The target is holo-[acyl-carrier-protein] synthase from an unclassified Candidatus Arthromitus: MIIGIGCDILEICRVESLLEYKGFLNKYFTDNEIYMFNTQKNKKKYVNKIASNLCVKEAFFKSISSSHKLKNFKFKDVEVLRYEDGRPYLNLLNGLKQLNNNVSITISNERDYVVSFIILEN

The starting binder is a nanobody: DVQLVESGGGLVQPGGSLRLSCAASGRISDHPTLGWFRQAPGKEREFVVAIARDDSTKDAVSLEGRFTISRDNAKNTVYLQINSLRPEDTAVYYCASLFMSFGFDEIEPDDVDYWGQGTLVTVSS

The predicted pose of the binder on its target:
Amino acid sequence: MIIGIGCDILEICRVESLLEYKGFLNKYFTDNEIYMFNTQKNKKKYVNKIASNLCVKEAFFKSISSSHKLKNFKFKDVEVLRYEDGRPYLNLLNGLKQLNNNVSITISNERDYVVSFIILEN
Amino acid sequence: DVQLVESGGGLVQPGGSLRLSCAASGRISDHPTLGWFRQAPGKEREFVVAIARDDSTKDAVSLEGRFTISRDNAKNTVYLQINSLRPEDTAVYYCASLFMSFGFDEIEPDDVDYWGQGTLVTVSS
Repeated sequence: MIIGIGCDILEICRVESLLEYKGFLNKYFTDNEIYMFNTQKNKKKYVNKIASNLCVKEAFFKSISSSHKLKNFKFKDVEVLRYEDGRPYLNLLNGLKQLNNNVSITISNERDYVVSFIILEN
Repeated sequence: DVQLVESGGGLVQPGGSLRLSCAASGRISDHPTLGWFRQAPGKEREFVVAIARDDSTKDAVSLEGRFTISRDNAKNTVYLQINSLRPEDTAVYYCASLFMSFGFDEIEPDDVDYWGQGTLVTVSS
């Protein structure tokens, strides 16, 4: 049964600006995510991956907002990773761990924008 | 960087109203969420109200809707309207900005990316 849906859209160039702020990456991403960003082949892929992960985190928190008190959680409690074939998946941490098998995600991007969609099921 | 400068604080009578302003400058477009916090003497900073890029708002439930946020994009200014003032509303009021949109029912101080310097509101007892 679907108990939550989340969607977010994010302008990719905003991430280029955010990267100029000291501590941005460490506040919003796990060490594993930052490692993944740093393995990207070029700056464009690096920025796109960051934007995609950020967009997914926003969409995820929207998907649980009707069933959870969001002040208990931080963006680093949601880890967005990739399988070897490139498909995205969530690794939910700390107080969100029980949702790991209940969440489906998809990401789509164009040149200027990323959109993500989250389904929360029970 | 973004700079946040609050104004409009002062002494008011109980039951009165006050409007605070937060002038924002710099890379405002990078900060989809702007908001207000307050800190009473001897207390921790607490969330008051915030506004997202799409103009949706969230306020602290304990404040009973007496606090309203609005934005004037032409002036890059965010306003806090405070109604039915009580002595317990005496505090330094801080403007705040976040890089992320709303996904929160209330915002904790450590979620804030930039703070203003604050403006004092005193409600006479």

The site is largely helical, with hydrophobic and aromatic target residues (Leu18, Tyr21, Phe24, Tyr28, Phe61, Phe75) among charged ones (Arg14, Lys27, Glu58, Lys62, Lys74). The nanobody engages it mainly through CDR3, using Phe99 and Met100 for packing and Asp110, Asp111 and Asp113 for salt bridges. Numbering is sequential along each chain, not an antibody scheme. All structures and binding changes here are computed, not measured.

The first variant is D113N. The binder's Asp113, in CDR3, forms a salt bridge with the target's Lys27 and a hydrogen bond with its Tyr28. In simulations of the complex, this variant is predicted to bind far less favorably than the starting design, which remains the running best. No reliable binding arrangement emerges. Asn is about the same size as Asp but neutral, so the charge facing the lysine probably matters.

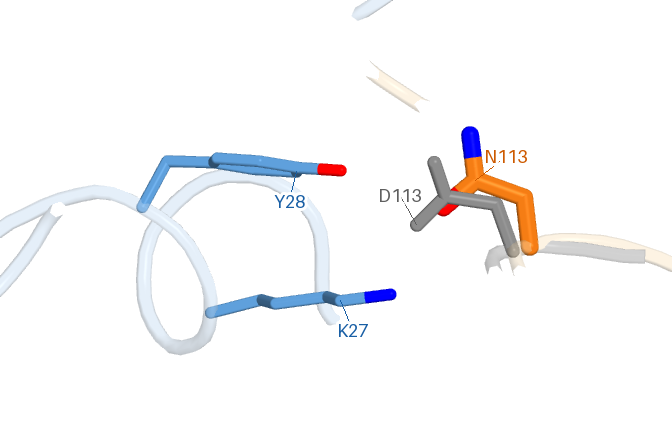
D113N overlaid on the earlier pose near target Lys27 and Tyr28, with the old side chain gray, the new one orange and target residues blue. Dashes in these pictures mark polar contacts in a single prediction; only those that persist from model to model count as bonds in the text.

Next come D30W in CDR1 and G103W in CDR3. Asp30 only grazes the target's Arg14, Ser17, Leu18 and Tyr21, and Gly103 its Leu70. The pair is likely an improvement in predicted binding and becomes the running best. Trp30 lies against the target's Cys13, Arg14 and Ser17, with a backbone hydrogen bond to Arg14, while Trp103 still just brushes Leu70. The binder's Phe104 also gains packing on target Phe61, and its Asp105 a backbone hydrogen bond with target Leu70. A broad indole plausibly covers the helix better than Asp, but neither mutation is tested alone.

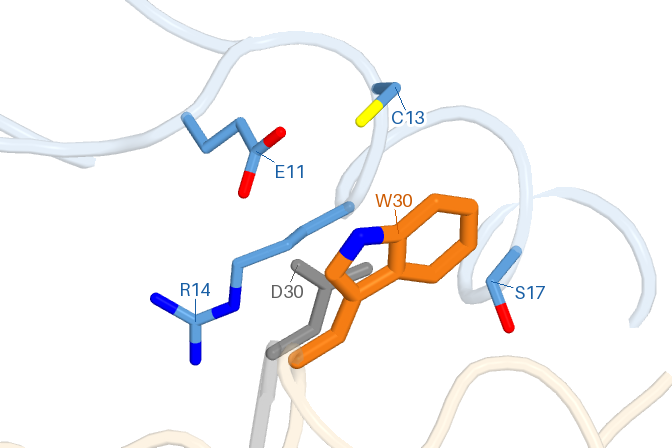
D30W near target Glu11, Cys13, Arg14 and Ser17, with the old binder overlaid on the new pose.

S101L replaces a CDR3 serine that hydrogen-bonds to the target's Glu58 through both backbone and side chain. Were the binder to take it on, the predicted result would be a loss of binding, so Ser stays. The variant's placement is uncertain. Leu has no hydroxyl and may be too bulky and greasy beside a carboxylate.

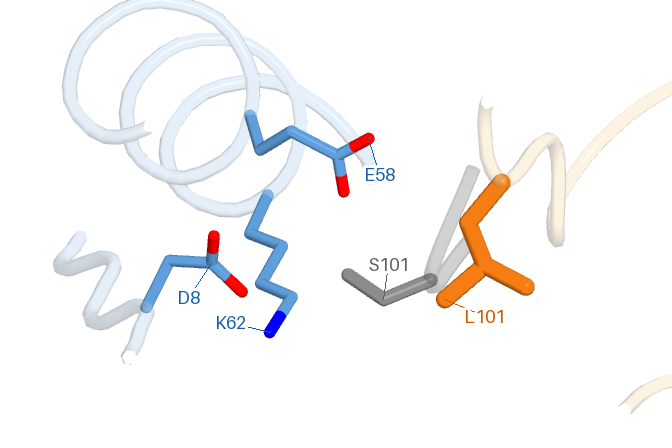
S101L with target Asp8, Glu58 and Lys62.

F99Y adds a hydroxyl to the binder's Phe99, which in the running best rests against the target's Leu18. The calculations indicate that it strongly disfavors complex formation, and it is dropped. With no dependable model the reason is a guess, but this hydrophobic spot may offer the hydroxyl neither room nor a partner.

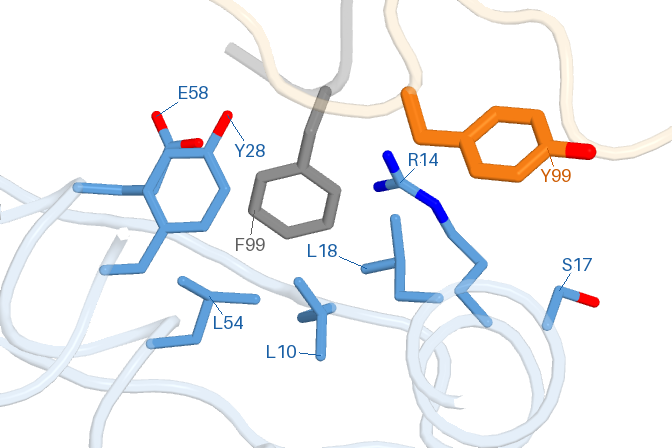
F99Y with target Leu10, Arg14, Ser17, Leu18, Tyr28, Leu54 and Glu58.

F99L with S101L changes both the ring against target Leu18 and the serine bonded to target Glu58. With this pair, the modelled complex seems far more loosely bound, and the running best stands. The binder finds no convincing position. S101L is already unfavorable alone, and losing the ring may add to that.

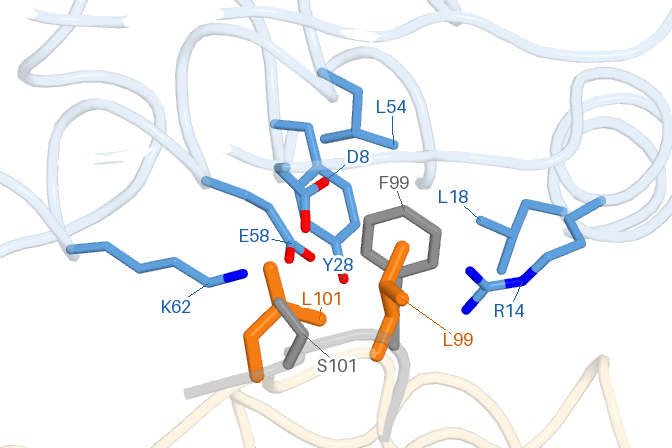
F99L and S101L overlaid on the earlier pose, near target Arg14, Leu18, Tyr28, Glu58 and Lys62.

M100V shortens a CDR3 side chain that currently contacts the target's Phe75. In simulations, this variant is predicted to bind more favorably than the running best and takes its place. Val100 touches both Tyr28 and Phe75 of the target, although the contacts gained earlier by the binder's Phe104 and Asp105 drop out. A compact, branched side chain may fit between the aromatic rings with less loss of flexibility than Met.

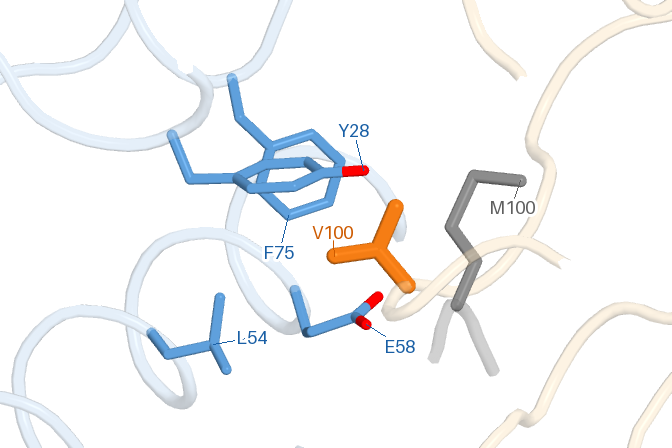
M100V with target Tyr28, Leu54, Glu58 and Phe75.

W103L revisits the binder's Trp103, which by now hydrogen-bonds to the target's Glu58 and leans on its Phe61 and Lys62. It is likely an improvement in computed binding and is carried forward. Leu103 has no persistent target contact. Elsewhere, the binder's Arg27 gains packing on target Glu20, and its His31 packs and hydrogen-bonds with target Tyr21, which its Tyr114 leaves. The contacts at 103 don't explain the gain; removing bulk may let the loops settle better.

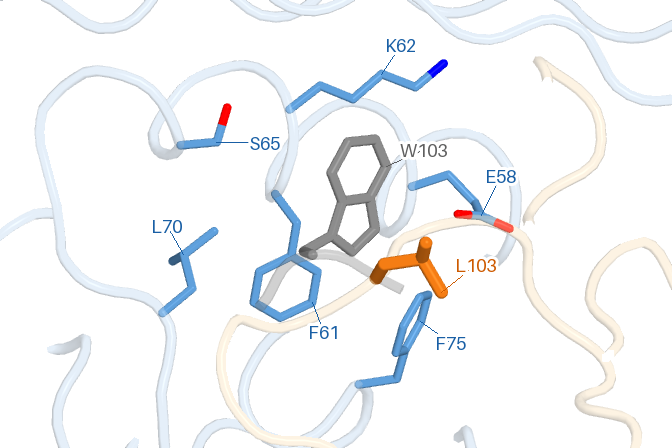
W103L with target Glu58, Phe61, Lys62, Ser65, Leu70 and Phe75.

F99L now comes alone, with Phe99 nestled among the target's Leu18, Tyr21, Phe24 and Tyr28. Were the binder to adopt it, the expected result would be a large loss of binding, so Phe stays. Leu99 keeps the first three and makes a backbone hydrogen bond to target Arg14, but misses Tyr28. The binder's Phe102 also loses contact with target Glu58 and Ser65. Together with F99Y, this suggests that the patch needs a side chain both aromatic and nonpolar.

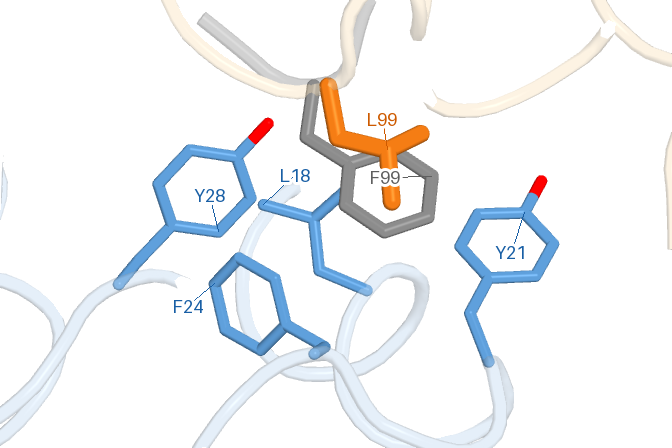
F99L with target Leu18, Tyr21, Phe24 and Tyr28.

F99M with S101L alters that same ring and Ser101, now bonded to target Glu58 through its backbone only. The calculations indicate that the pair strongly disfavors complex formation, and it is set aside. No trustworthy arrangement is found. Flexible Met may be a poor substitute for a flat ring, but its effect can't be separated from that of Leu101.

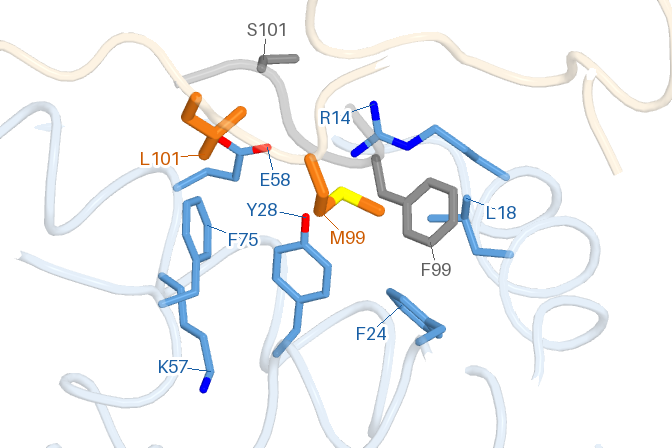
F99M and S101L overlaid on the earlier pose, near target Arg14, Leu18, Phe24, Tyr28, Lys57, Glu58 and Phe75.

S101L then returns by itself, on a running best where Ser101 has that backbone bond to target Glu58. With it, the predicted complex seems far more loosely bound, and it is not kept. Leu101 preserves the bond and even packs against Glu58, but the binder's His31 loses target Tyr21 and its Pro32 loses target Arg14. Extra bulk in CDR3 may be nudging CDR1 off the surface.

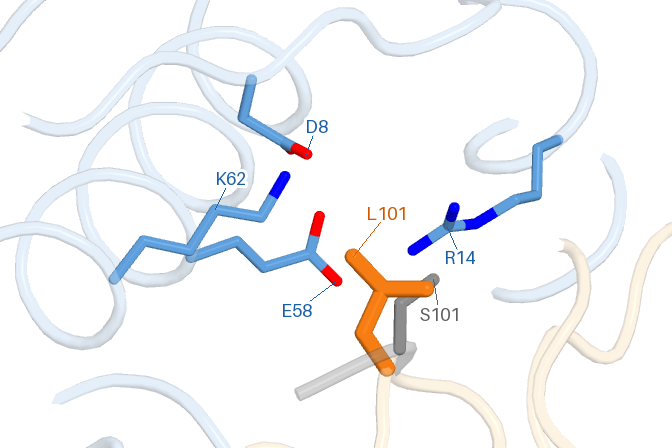
S101L with target Asp8, Arg14, Glu58 and Lys62.

I28T with S101L pairs a change to CDR1's Ile28, which skims the target's Tyr21, with replacement of the serine at target Glu58. In simulations, this variant is predicted to bind far less favorably than the running best and is discarded. Its position on the target is unresolved. Leu101 alone could account for the drop, so little is learned about Thr28.

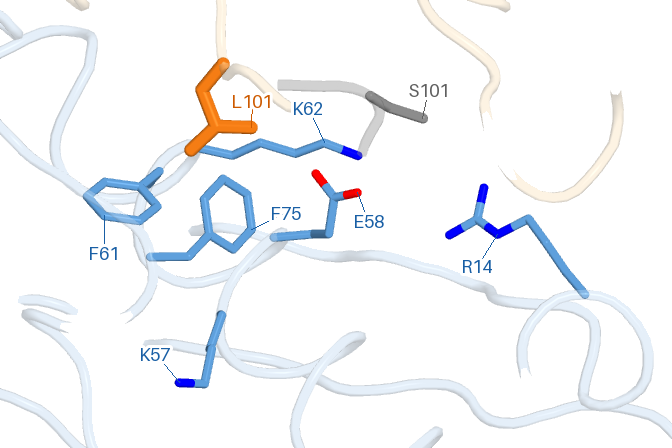
S101L overlaid on the earlier pose, near target Arg14, Lys57, Glu58, Phe61, Lys62 and Phe75.

P32I with S101L changes CDR1's Pro32, which sits against the target's Arg14, along with the serine bonded to its Glu58. The combination is likely a major setback for predicted binding and is not retained. Both new residues keep those contacts, yet the binder's His31 loses target Tyr21 and its Arg27 stops packing on target Glu20. The CDR1 disturbance resembles that of S101L alone, so Ile32 can't be singled out.

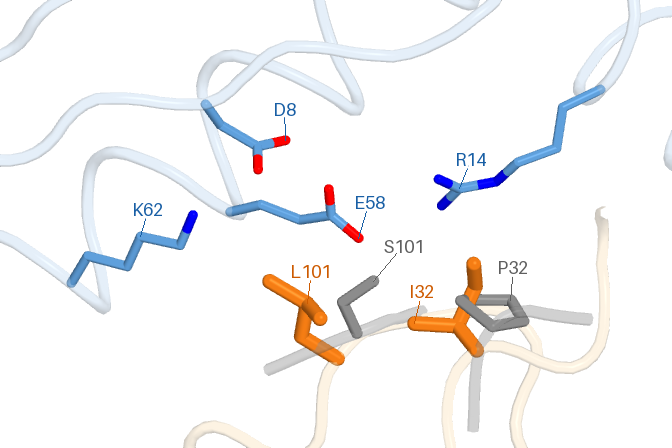
S101L and P32I with target Asp8, Arg14, Glu58 and Lys62.

F99L with S101L is tried on the current background, where Phe99 contacts the target's Leu18, Tyr21, Phe24 and Tyr28, and Ser101 its Glu58. Were the binder to take on both, the computed result would be a large loss of binding, so neither is kept. Leu99 misses Phe24 and Tyr28. Leu101 adds packing on target Glu58 and Lys62, but the binder's Arg27 loses its salt bridge to target Glu20. Greasy contact with charged residues apparently can't replace aromatic packing.

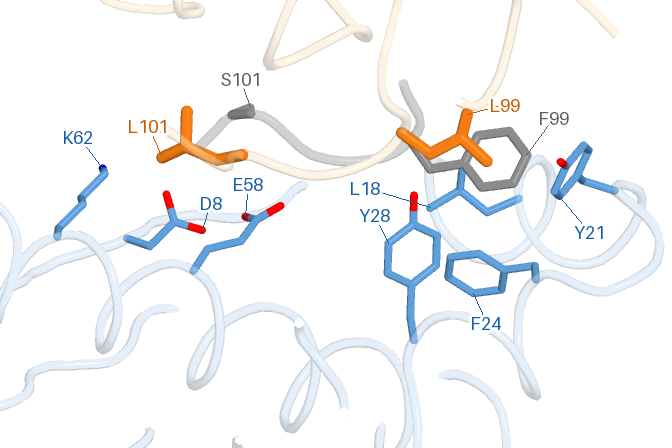
F99L and S101L with target Asp8, Leu18, Tyr21, Phe24, Tyr28, Glu58 and Lys62.

V100P replaces the CDR3 valine that touches the target's Tyr28 and Phe75. The calculations indicate that it strongly disfavors complex formation, so Val stays. The model yields no credible binding mode. Pro is close to Val in size, but it restricts the backbone and lacks an amide hydrogen, which may distort the loop.

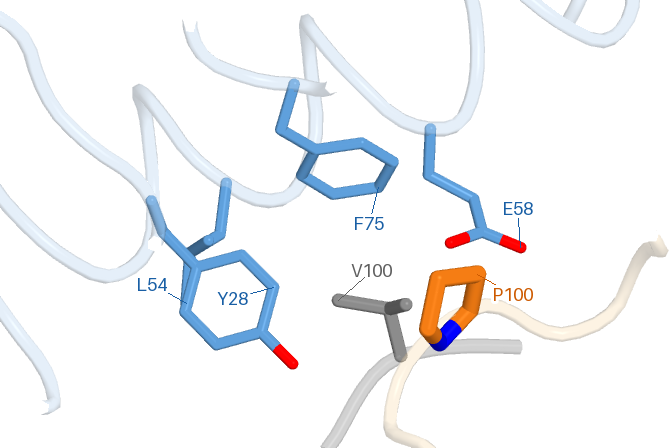
V100P with target Tyr28, Leu54, Glu58 and Phe75.

S29H with S101L changes CDR1's Ser29, which has no lasting target contact, and the serine bonded to target Glu58. With both, the modelled complex seems far more loosely bound, and the running best is unchanged. His29 finds no partner either. Leu101 keeps the backbone bond, but the binder's Phe102 loses its own to Glu58, and its Asp105 loses one to target Leu70. Crowding at 101 is again a sufficient guess.

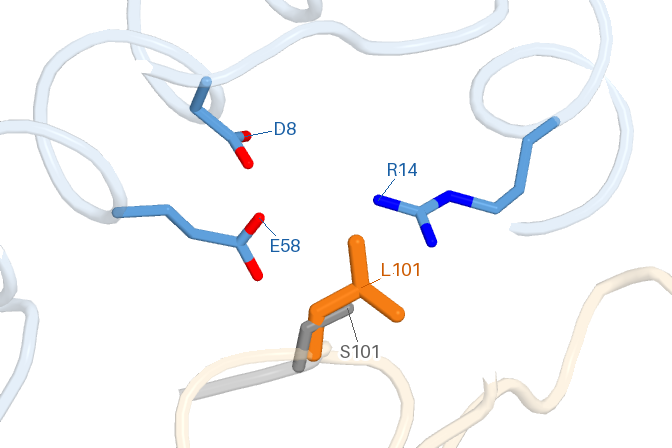
S101L with target Asp8, Arg14 and Glu58.

S101M puts an unbranched hydrophobic side chain in place of the serine whose backbone bonds to target Glu58. In simulations, the variant is predicted to bind less favorably than the running best and is dropped. The bond survives, but the binder's Trp30 loses target Cys13 and its His31 loses target Tyr21. The computed penalty is milder than for Leu on this background, perhaps because Met bends more easily, though both seem too large.

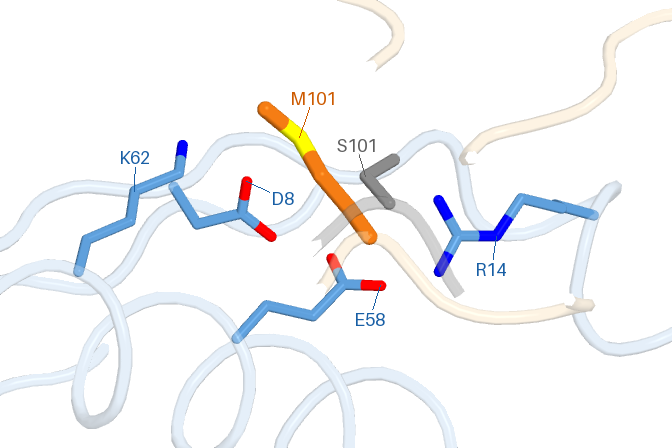
S101M with target Asp8, Arg14, Glu58 and Lys62.

D110M replaces a CDR3 aspartate that has a salt bridge with the target's Lys74 and a backbone hydrogen bond to its Lys27. It is likely a major setback for predicted binding and is not adopted. The nanobody shifts, putting Met110 against target Tyr21, Gly23, Phe24 and Lys27. The binder's Arg27 trades target Glu20 for target Tyr113, and its Arg53 ends up beside the like-charged target Lys62. The original salt bridge probably helps hold the binder's orientation.

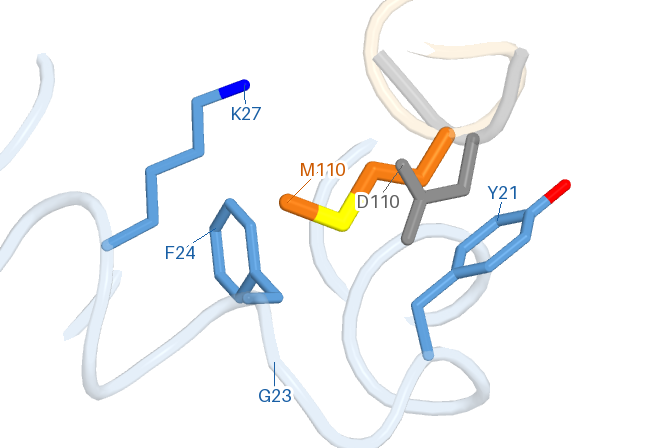
D110M near target Tyr21, Gly23, Phe24 and Lys27, with the old binder overlaid on the new pose.

The best design overall carries D30W, M100V and G103L, the last reached by way of Trp. It has a confidently modelled interface and is predicted to bind far better than the start: DVQLVESGGGLVQPGGSLRLSCAASGRISWHPTLGWFRQAPGKEREFVVAIARDDSTKDAVSLEGRFTISRDNAKNTVYLQINSLRPEDTAVYYCASLFVSFLFDEIEPDDVDYWGQGTLVTVSS

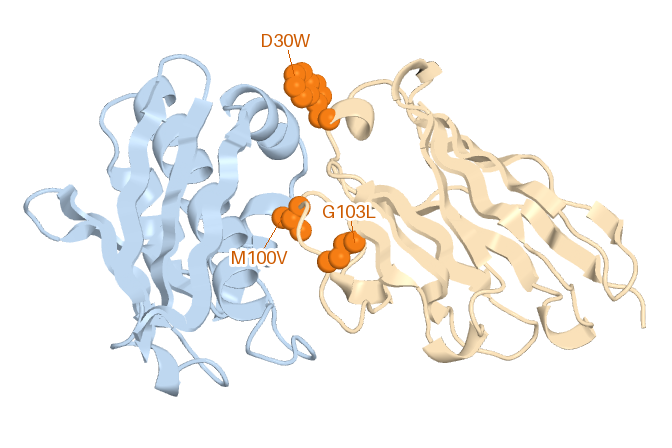
The final complex, with the target pale blue, the binder pale orange and side chains that differ from the start as orange spheres.

For this target, the predictions favor a hydrophobic CDR3 core with acidic anchors. Keep Phe99 against the target's Leu18, Tyr21, Phe24 and Tyr28, a compact Val100 against its Tyr28 and Phe75, and a small Ser101 at its Glu58. Position 103 is predicted to do better with Leu than Trp, despite making no lasting contact. Keep Asp110 and Asp113 facing the target's Lys74 and Lys27. The binder's Phe102 and Phe104 also pack around target Phe61, and its Asp111 pairs with target Lys74, though none of these is varied. In CDR1, Trp30 appears to suit the target's Cys13, Arg14 and Ser17, but its benefit is not isolated.

The predictions argue against Tyr or Leu at 99, Pro at 100, larger hydrophobic residues at 101, and removing the charge at 110 or 113. Judge each mutation by the whole interface, since a new local contact can come with losses in another loop.